# Reading substitutions in a minibinder against an AMIN domain-containing protein

Target, a bacterial AMIN domain-containing protein: MMARFLGAALLCTLTLTGAQSAVAQSMEDEVKDMSWIGFQQFKEVSRVLVRTTEPVKYKVDTSKPNLVTLILENVNVPLKNNTRQLDTRFFDSPVRYIQPKVIEGPSPSVRIDIYLRRQVPFKEVQNDNVLSLDFQRQ

Starting minibinder, 78 residues: MIEPPEEVIEEMKEMAEMMYGIKKEDLVEIYDADGTYKMSAKGYLFVAIYDPEEKSWILLARSEDGDEILGAAYYDLD

Predicted structure:
Amino acid sequence: MMARFLGAALLCTLTLTGAQSAVAQSMEDEVKDMSWIGFQQFKEVSRVLVRTTEPVKYKVDTSKPNLVTLILENVNVPLKNNTRQLDTRFFDSPVRYIQPKVIEGPSPSVRIDIYLRRQVPFKEVQNDNVLSLDFQRQ
Amino acid sequence: MIEPPEEVIEEMKEMAEMMYGIKKEDLVEIYDADGTYKMSAKGYLFVAIYDPEEKSWILLARSEDGDEILGAAYYDLD
Repeated sequence: MMARFLGAALLCTLTLTGAQSAVAQSMEDEVKDMSWIGFQQFKEVSRVLVRTTEPVKYKVDTSKPNLVTLILENVNVPLKNNTRQLDTRFFDSPVRYIQPKVIEGPSPSVRIDIYLRRQVPFKEVQNDNVLSLDFQRQ
Repeated sequence: MIEPPEEVIEEMKEMAEMMYGIKKEDLVEIYDADGTYKMSAKGYLFVAIYDPEEKSWILLARSEDGDEILGAAYYDLD
């Protein structure tokens, strides 16, 4: 009598464990969100700053003159606020303006075009959920 | 005169924390005679400006000393 109940409980436990593991594995490709984008002006660098819900894979494309394109892979933008152009022309900065855009596809990407008045060295750093591109001001 | 919605105020606090390492509890709300909503801490001044044509908020970080604009972010209500 009690052995049948114990067998059922063990099956439920194994099922729950397996289900949670399978769900966790299938959710590894889950789309992350870009929750914030901003611009900081320091004495020596101009920083483009992006926050995501989790660390993200990214690419940086410098193939076009005076343009640095940051591509966030498997990322969406839930708030339209974060796709609006950031006008940085008021700053004494090589960065003129920043244009985020969601690129639709099988997996969404965020393309962030950073327009420069001149080509300058820059450094990208990702620390936890924050990705920064620091452009030298000269 | 125009006070930002709570979600914009929270975004200003996020800006201060994310960009300058300022703890949200250290920010002091300021309401100037000109009616502009501000927060200050650690020598920074954060200003929320409403653009009625775009129906959006412009969030600025400024220095208290030189009236220099140090950073910007936007917050649009969709």

The binder's first helix lies against target W36, Q40 and R51. Its fifth strand pairs with the target backbone at F39 and Q41, passing F91 and continuing toward N81 and R84. All structures and effects on binding described here come from computation, not experiment.

Substitutions are always in the binder. Each variant is compared with the reference, the best design so far, which is initially the starting sequence.

## Y20->I, L70->I

Q: What happens with isoleucine at both Y20 in helix 1 and L70 in strand 5?

A: The modelled interface deteriorates. In the reference, Y20 rests against target Q40, and L70 pairs backbones with target Q41. The variant cannot be placed reliably, so neither substitution can be singled out.

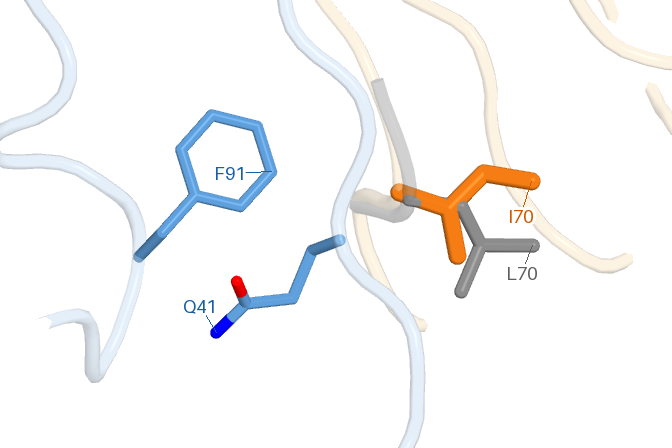
L70->I near target Q41 and F91, with the old side chain gray, the new one orange and target residues blue. Each close-up shows one of several predicted models, with close polar atoms joined by dashes; the text counts only contacts that most of the models share.

## D78->N

Q: Does replacing the terminal acid side chain with an amide matter?

A: The prediction is essentially unchanged, and the reference stays. D78 only grazes target K80, and N78 makes no lasting contact, suggesting that this charge contributes little.

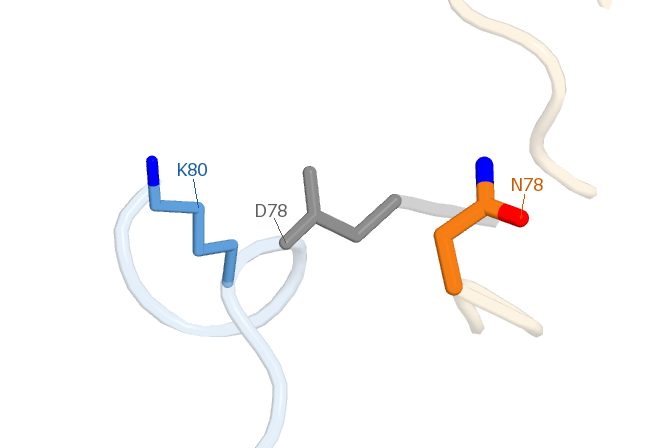
D78->N beside target K80.

## M19->L, Y74->E, D78->N

Q: How does that amide fare alongside substitutions in helix 1 and strand 5?

A: The variant comes out about level in the prediction and is not kept. M19 originally touches target W36 and Q40, while Y74 covers target Q85 and L86. The new pose is uncertain, so the tie says little about any individual side chain.

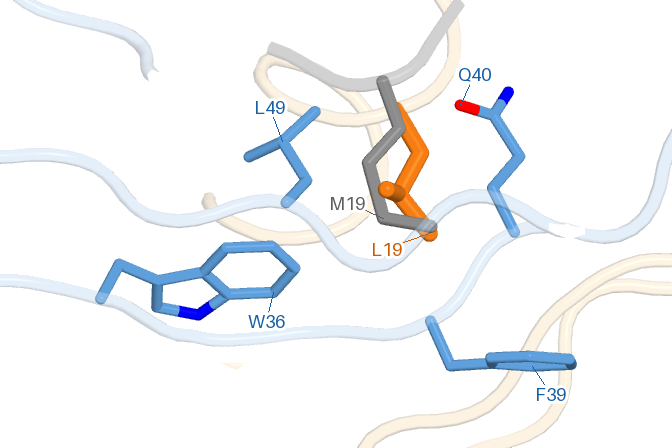
M19->L among target W36, F39, Q40 and L49.

## Y74->A, D78->N

Q: What if the amide is paired with alanine at position 74 in strand 5?

A: The modelled interface improves, making this the new reference. A74 gives up the tyrosine's packing on target Q85 and L86 but retains the backbone hydrogen bond to target N81. N78 forms a backbone hydrogen bond to target K80, and binder M19 gains target F39, although A73 slips away from target W36.

Since D78->N alone is neutral, alanine probably drives the gain, perhaps by letting the strand settle more comfortably.

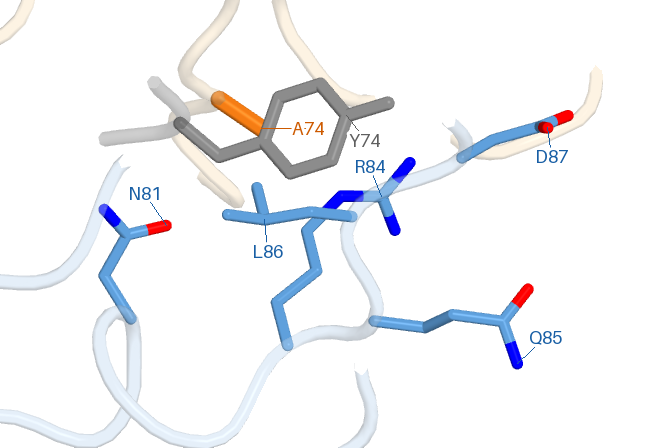
Y74->A beside target N81, R84, Q85, L86 and D87.

## E11->S, E54->Q, A73->P

Q: What follows from changing helix 1, a loop and strand 5 together?

A: The combination is predicted to weaken binding greatly. In the reference, E11 hydrogen-bonds to target W36, while E54 and A73 scarcely reach the target. No reliable pose emerges. Proline could distort the pairing strand, and serine may be too short to reach W36, but these effects are not separated.

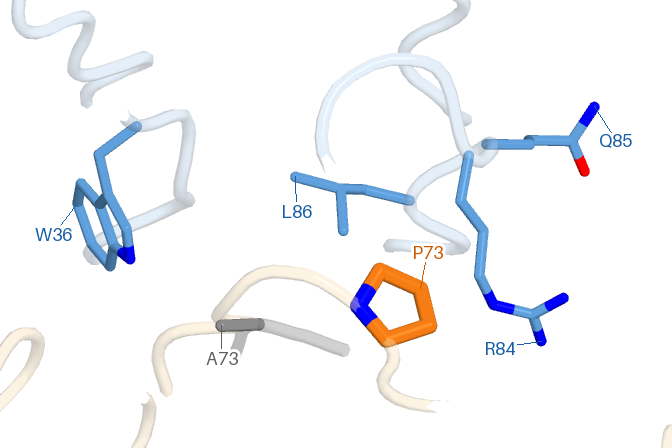
A73->P near target W36, R84, Q85 and L86, with the variant laid onto the reference pose.

## M18->F, Y20->I

Q: How does helix 1 respond to phenylalanine at 18 and isoleucine at 20?

A: The variant comes out far behind in the prediction. M18 normally lies against target W36 and R51, whereas Y20 now only brushes target Q40. A rigid ring may fit poorly where flexible methionine sits. However, the pose is uncertain, and Y20->I also appears in an earlier losing variant.

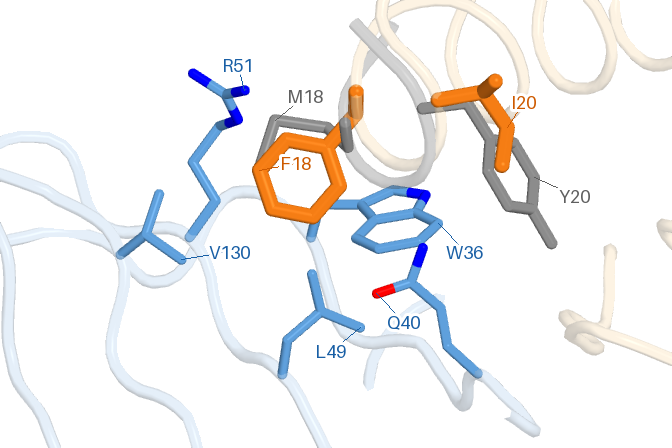
M18->F and Y20->I with target W36, Q40, L49, R51 and V130.

## A74->T

Q: What does threonine do at position 74 of strand 5?

A: It is predicted to weaken binding, so alanine stays. Both residues make the backbone hydrogen bond to target N81, leaving the loss unexplained by contacts. Together with the tyrosine result, it suggests that a small side chain suits this position.

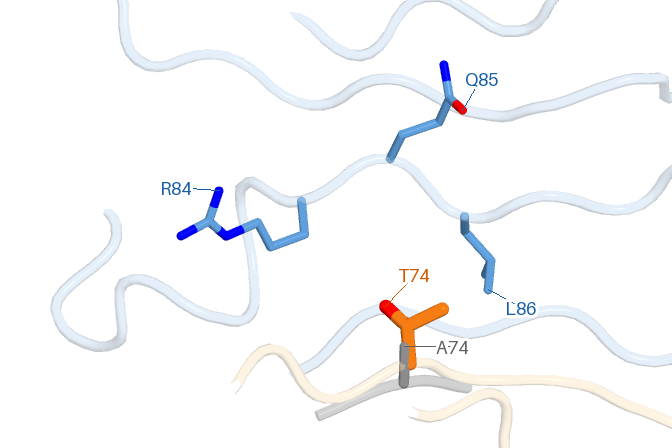
A74->T beside target R84, Q85 and L86.

## M19->L, A72->P, N78->D

Q: What comes of leucine in helix 1, proline in strand 5 and the original terminal aspartate?

A: The modelled interface deteriorates sharply, with no dependable pose. In the reference, M19 spans target W36, G38, F39 and Q40, N78 bonds to target K80, and A72 pairs backbones with target F39 while touching F91. Proline lacks the amide hydrogen used in strand pairing, making A72->P a plausible but unproven cause.

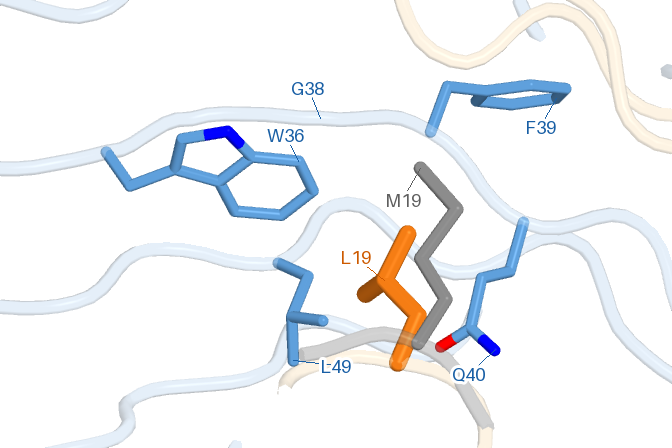
M19->L near target W36, G38, F39, Q40 and L49, with the variant laid onto the reference pose.

## I69->P

Q: What is the effect of proline in the loop just before strand 5?

A: The variant comes out ahead in the prediction and becomes the reference. I69 packs against target F91 alone, whereas P69 meets both F90 and F91. Proline's compact ring suits aromatic faces, and its rigidity may steady the loop without interrupting the strand pairing.

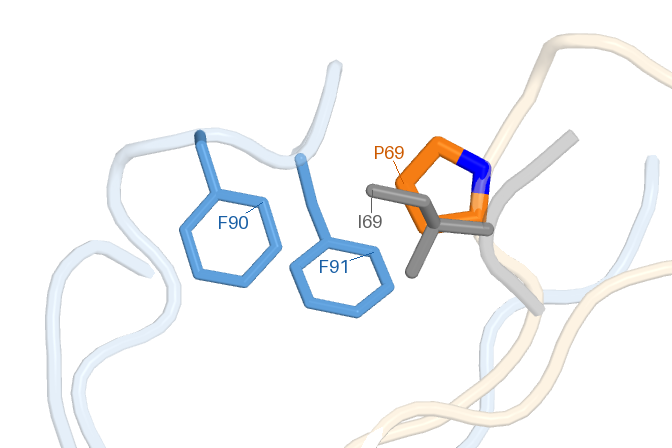
I69->P beside target F90 and F91.

## M19->L

Q: How does leucine at position 19 of helix 1 fare by itself?

A: It is predicted to strengthen binding and is carried forward. L19 loses methionine's contacts with target G38 and F39 but keeps W36, Q40 and the backbone hydrogen bond to Q40. Elsewhere, binder E14, L60 and A72 gain packing on target W36, F91 and F39, respectively.

The shorter, branched side chain may let the surfaces seat better. The earlier variants containing M19->L therefore did not reveal its individual effect.

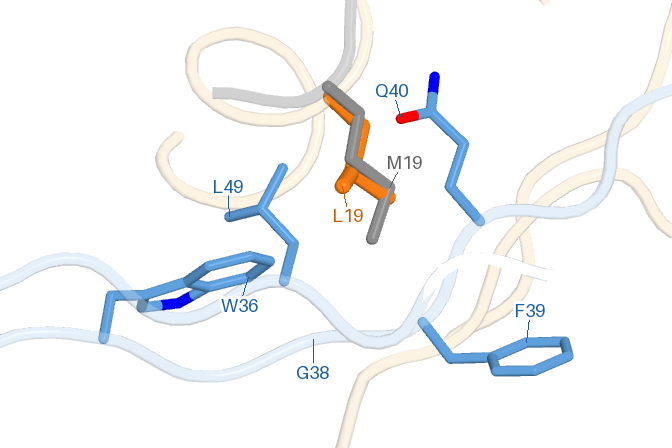
M19->L among target W36, G38, F39, Q40 and L49.

## L70->W

Q: What happens when position 70 in strand 5 becomes tryptophan?

A: The modelled interface deteriorates severely. L70 pairs backbones with target Q41, and the variant has no trustworthy placement. The bulky indole may obstruct that pairing or disturb the binder's fold. Even a residue that binds through its backbone needs a side chain that fits.

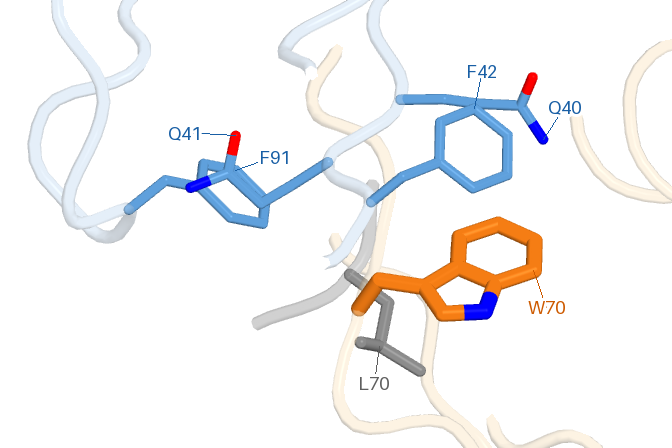
L70->W near target Q40, Q41, F42 and F91.

## E68->K

Q: What does reversing the charge at loop position 68 do?

A: The variant falls behind in the prediction. E68 forms a salt bridge with target R137, whereas K68 finds no steady partner, as expected for a positive charge near arginine. Binder E14 also loses its packing on target W36 and its salt bridge to target R51.

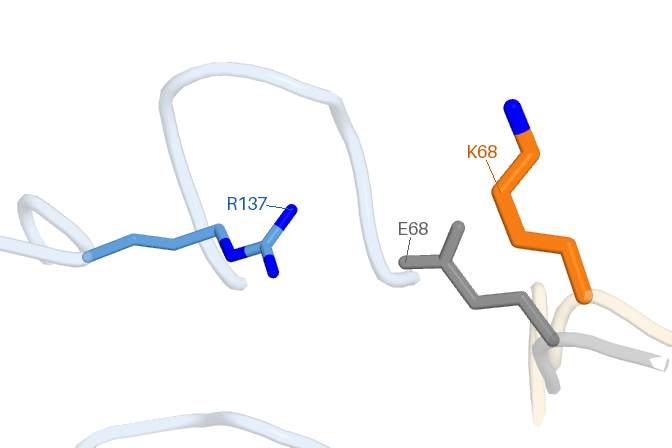
E68->K beside target R137.

## E11->L, P69->N, A73->K

Q: How does the design respond to these substitutions in helix 1, a loop and strand 5?

A: Together they are predicted to weaken binding greatly. L11 loses glutamate's hydrogen bond to target W36 and a salt bridge to target R84, while N69 still touches target F91. K73 goes well beyond alanine's faint contacts, packing on target W36 and hydrogen-bonding to N82 and the I37 backbone.

Binder E54 and D76 gain salt bridges to R84, but those from E14 to target R51 and E68 to target R137 disappear, as does A72's packing on target F39. The new contacts apparently fail to compensate, though no single substitution can be blamed.

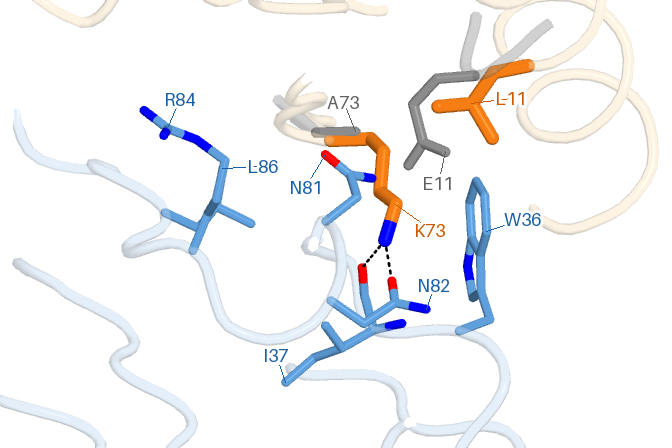
A73->K and E11->L with target W36, I37, N81, N82, R84 and L86.

## S40->K, I58->P, A61->S

Q: What results from one substitution in binder strand 2 and two in strand 4?

A: The modelled interface improves, and all three enter the reference. I58 only skims target F90, and none of the new residues contacts the target steadily. Binder L19 does gain packing on target L49. A small adjustment of the fold is possible, but the contacts do not identify the cause.

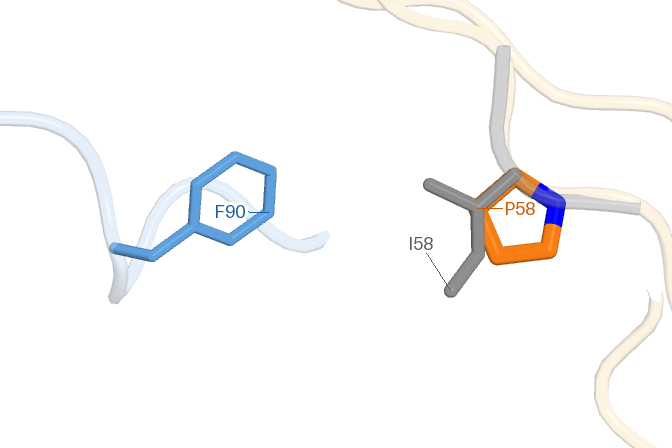
I58->P near target F90.

## E11->N, E68->S

Q: What if glutamates in helix 1 and a loop both become neutral polar residues?

A: The variant comes out well behind in the prediction, by a large margin. N11 preserves the hydrogen bond to target W36, but S68 loses the salt bridge to target R137. Binder M18 gains target V130, while A72 loses its packing on target F39. The result agrees with E68->K in favoring an acid at 68, although E11->N may contribute.

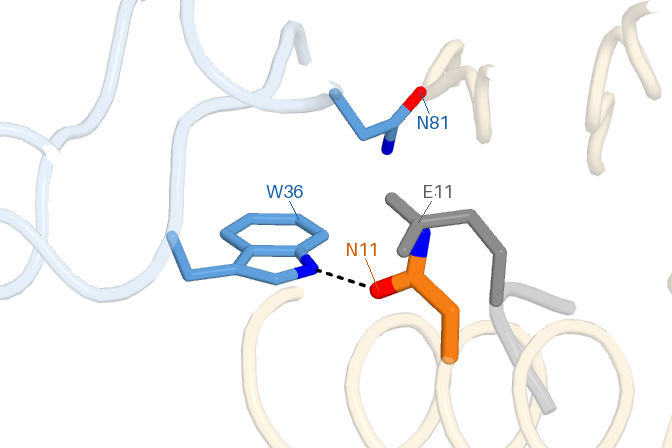
E11->N beside target W36 and N81.

## V47->I, R62->K, A73->T

Q: How do modest substitutions in strands 3, 4 and 5 fare together?

A: They are predicted to weaken binding. Positions 47 and 62 have no steady target contact before or after. T73 turns alanine's slight touch on target W36 into packing and hydrogen-bonds to the target I37 backbone. These gains do not explain the decline, which could arise within the binder.

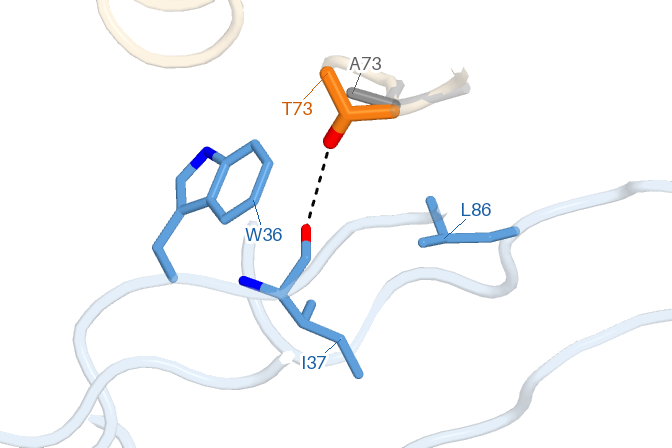
A73->T near target W36, I37 and L86.

## Y31->L, P69->L, A74->E

Q: What happens with leucine at two loop positions and glutamate in strand 5?

A: The modelled interface deteriorates greatly, and the pose becomes uncertain. In the reference, Y31 has no steady target contact, P69 lies against target F90 and F91, and A74 bonds through its backbone to target N81. Replacing the proline ring and enlarging position 74 are both plausible costs, but neither is isolated.

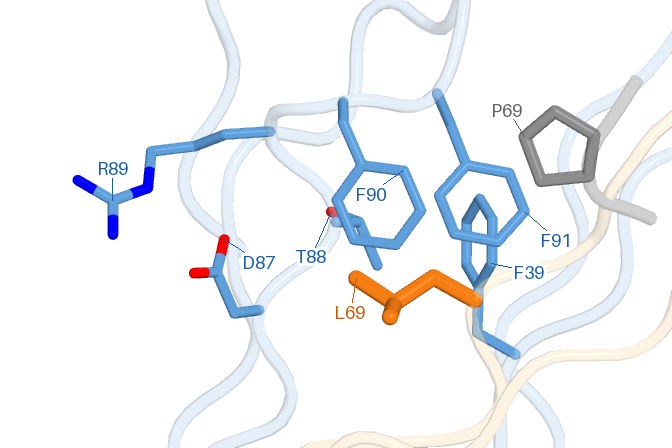
P69->L near target F39, D87, T88, R89, F90 and F91, with the variant laid onto the reference pose.

## The resulting design

The best design carries M19->L, S40->K, I58->P, A61->S, I69->P, Y74->A and D78->N. It comes out far ahead of the starting sequence in the prediction, with a confidently modelled interface.

Its sequence: MIEPPEEVIEEMKEMAEMLYGIKKEDLVEIYDADGTYKMKAKGYLFVAIYDPEEKSWPLLSRSEDGDEPLGAAAYDLN

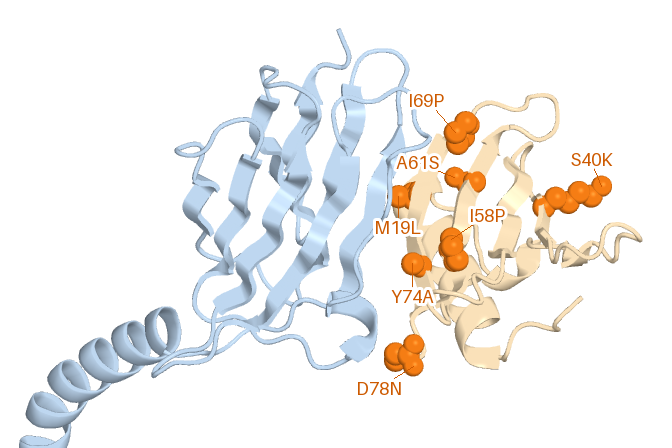
The whole final complex, with the target pale blue, the binder pale orange and side chains that differ from the start as orange spheres.

## What this target wants from a binder

The predictions favor a helix that covers target W36 with nonpolar side chains, here M15, M18 and L19, with leucine preferred to methionine at 19. Beside them, binder E11 hydrogen-bonds to W36 and E14 pairs with target R51. Position 68 favors an acid facing target R137.

They also favor an uninterrupted strand, with binder L70 and A72 pairing with target Q41 and F39, and the backbones of A74 and D76 bonding to target N81. Alanine is the preferred residue among those tried at 74. Target F90 and F91 are served by nonpolar packing from binder L60 and P69.

The clearest things to avoid in these predictions are tryptophan at 70, lysine at 68 and threonine at 74. Proline at 72 or 73, phenylalanine at 18, isoleucine at 20 and replacements for E11 are also suspect, though tested only in combinations. Variants that add contacts at 73 still fall behind, so extra contacts alone are a poor guide to predicted binding.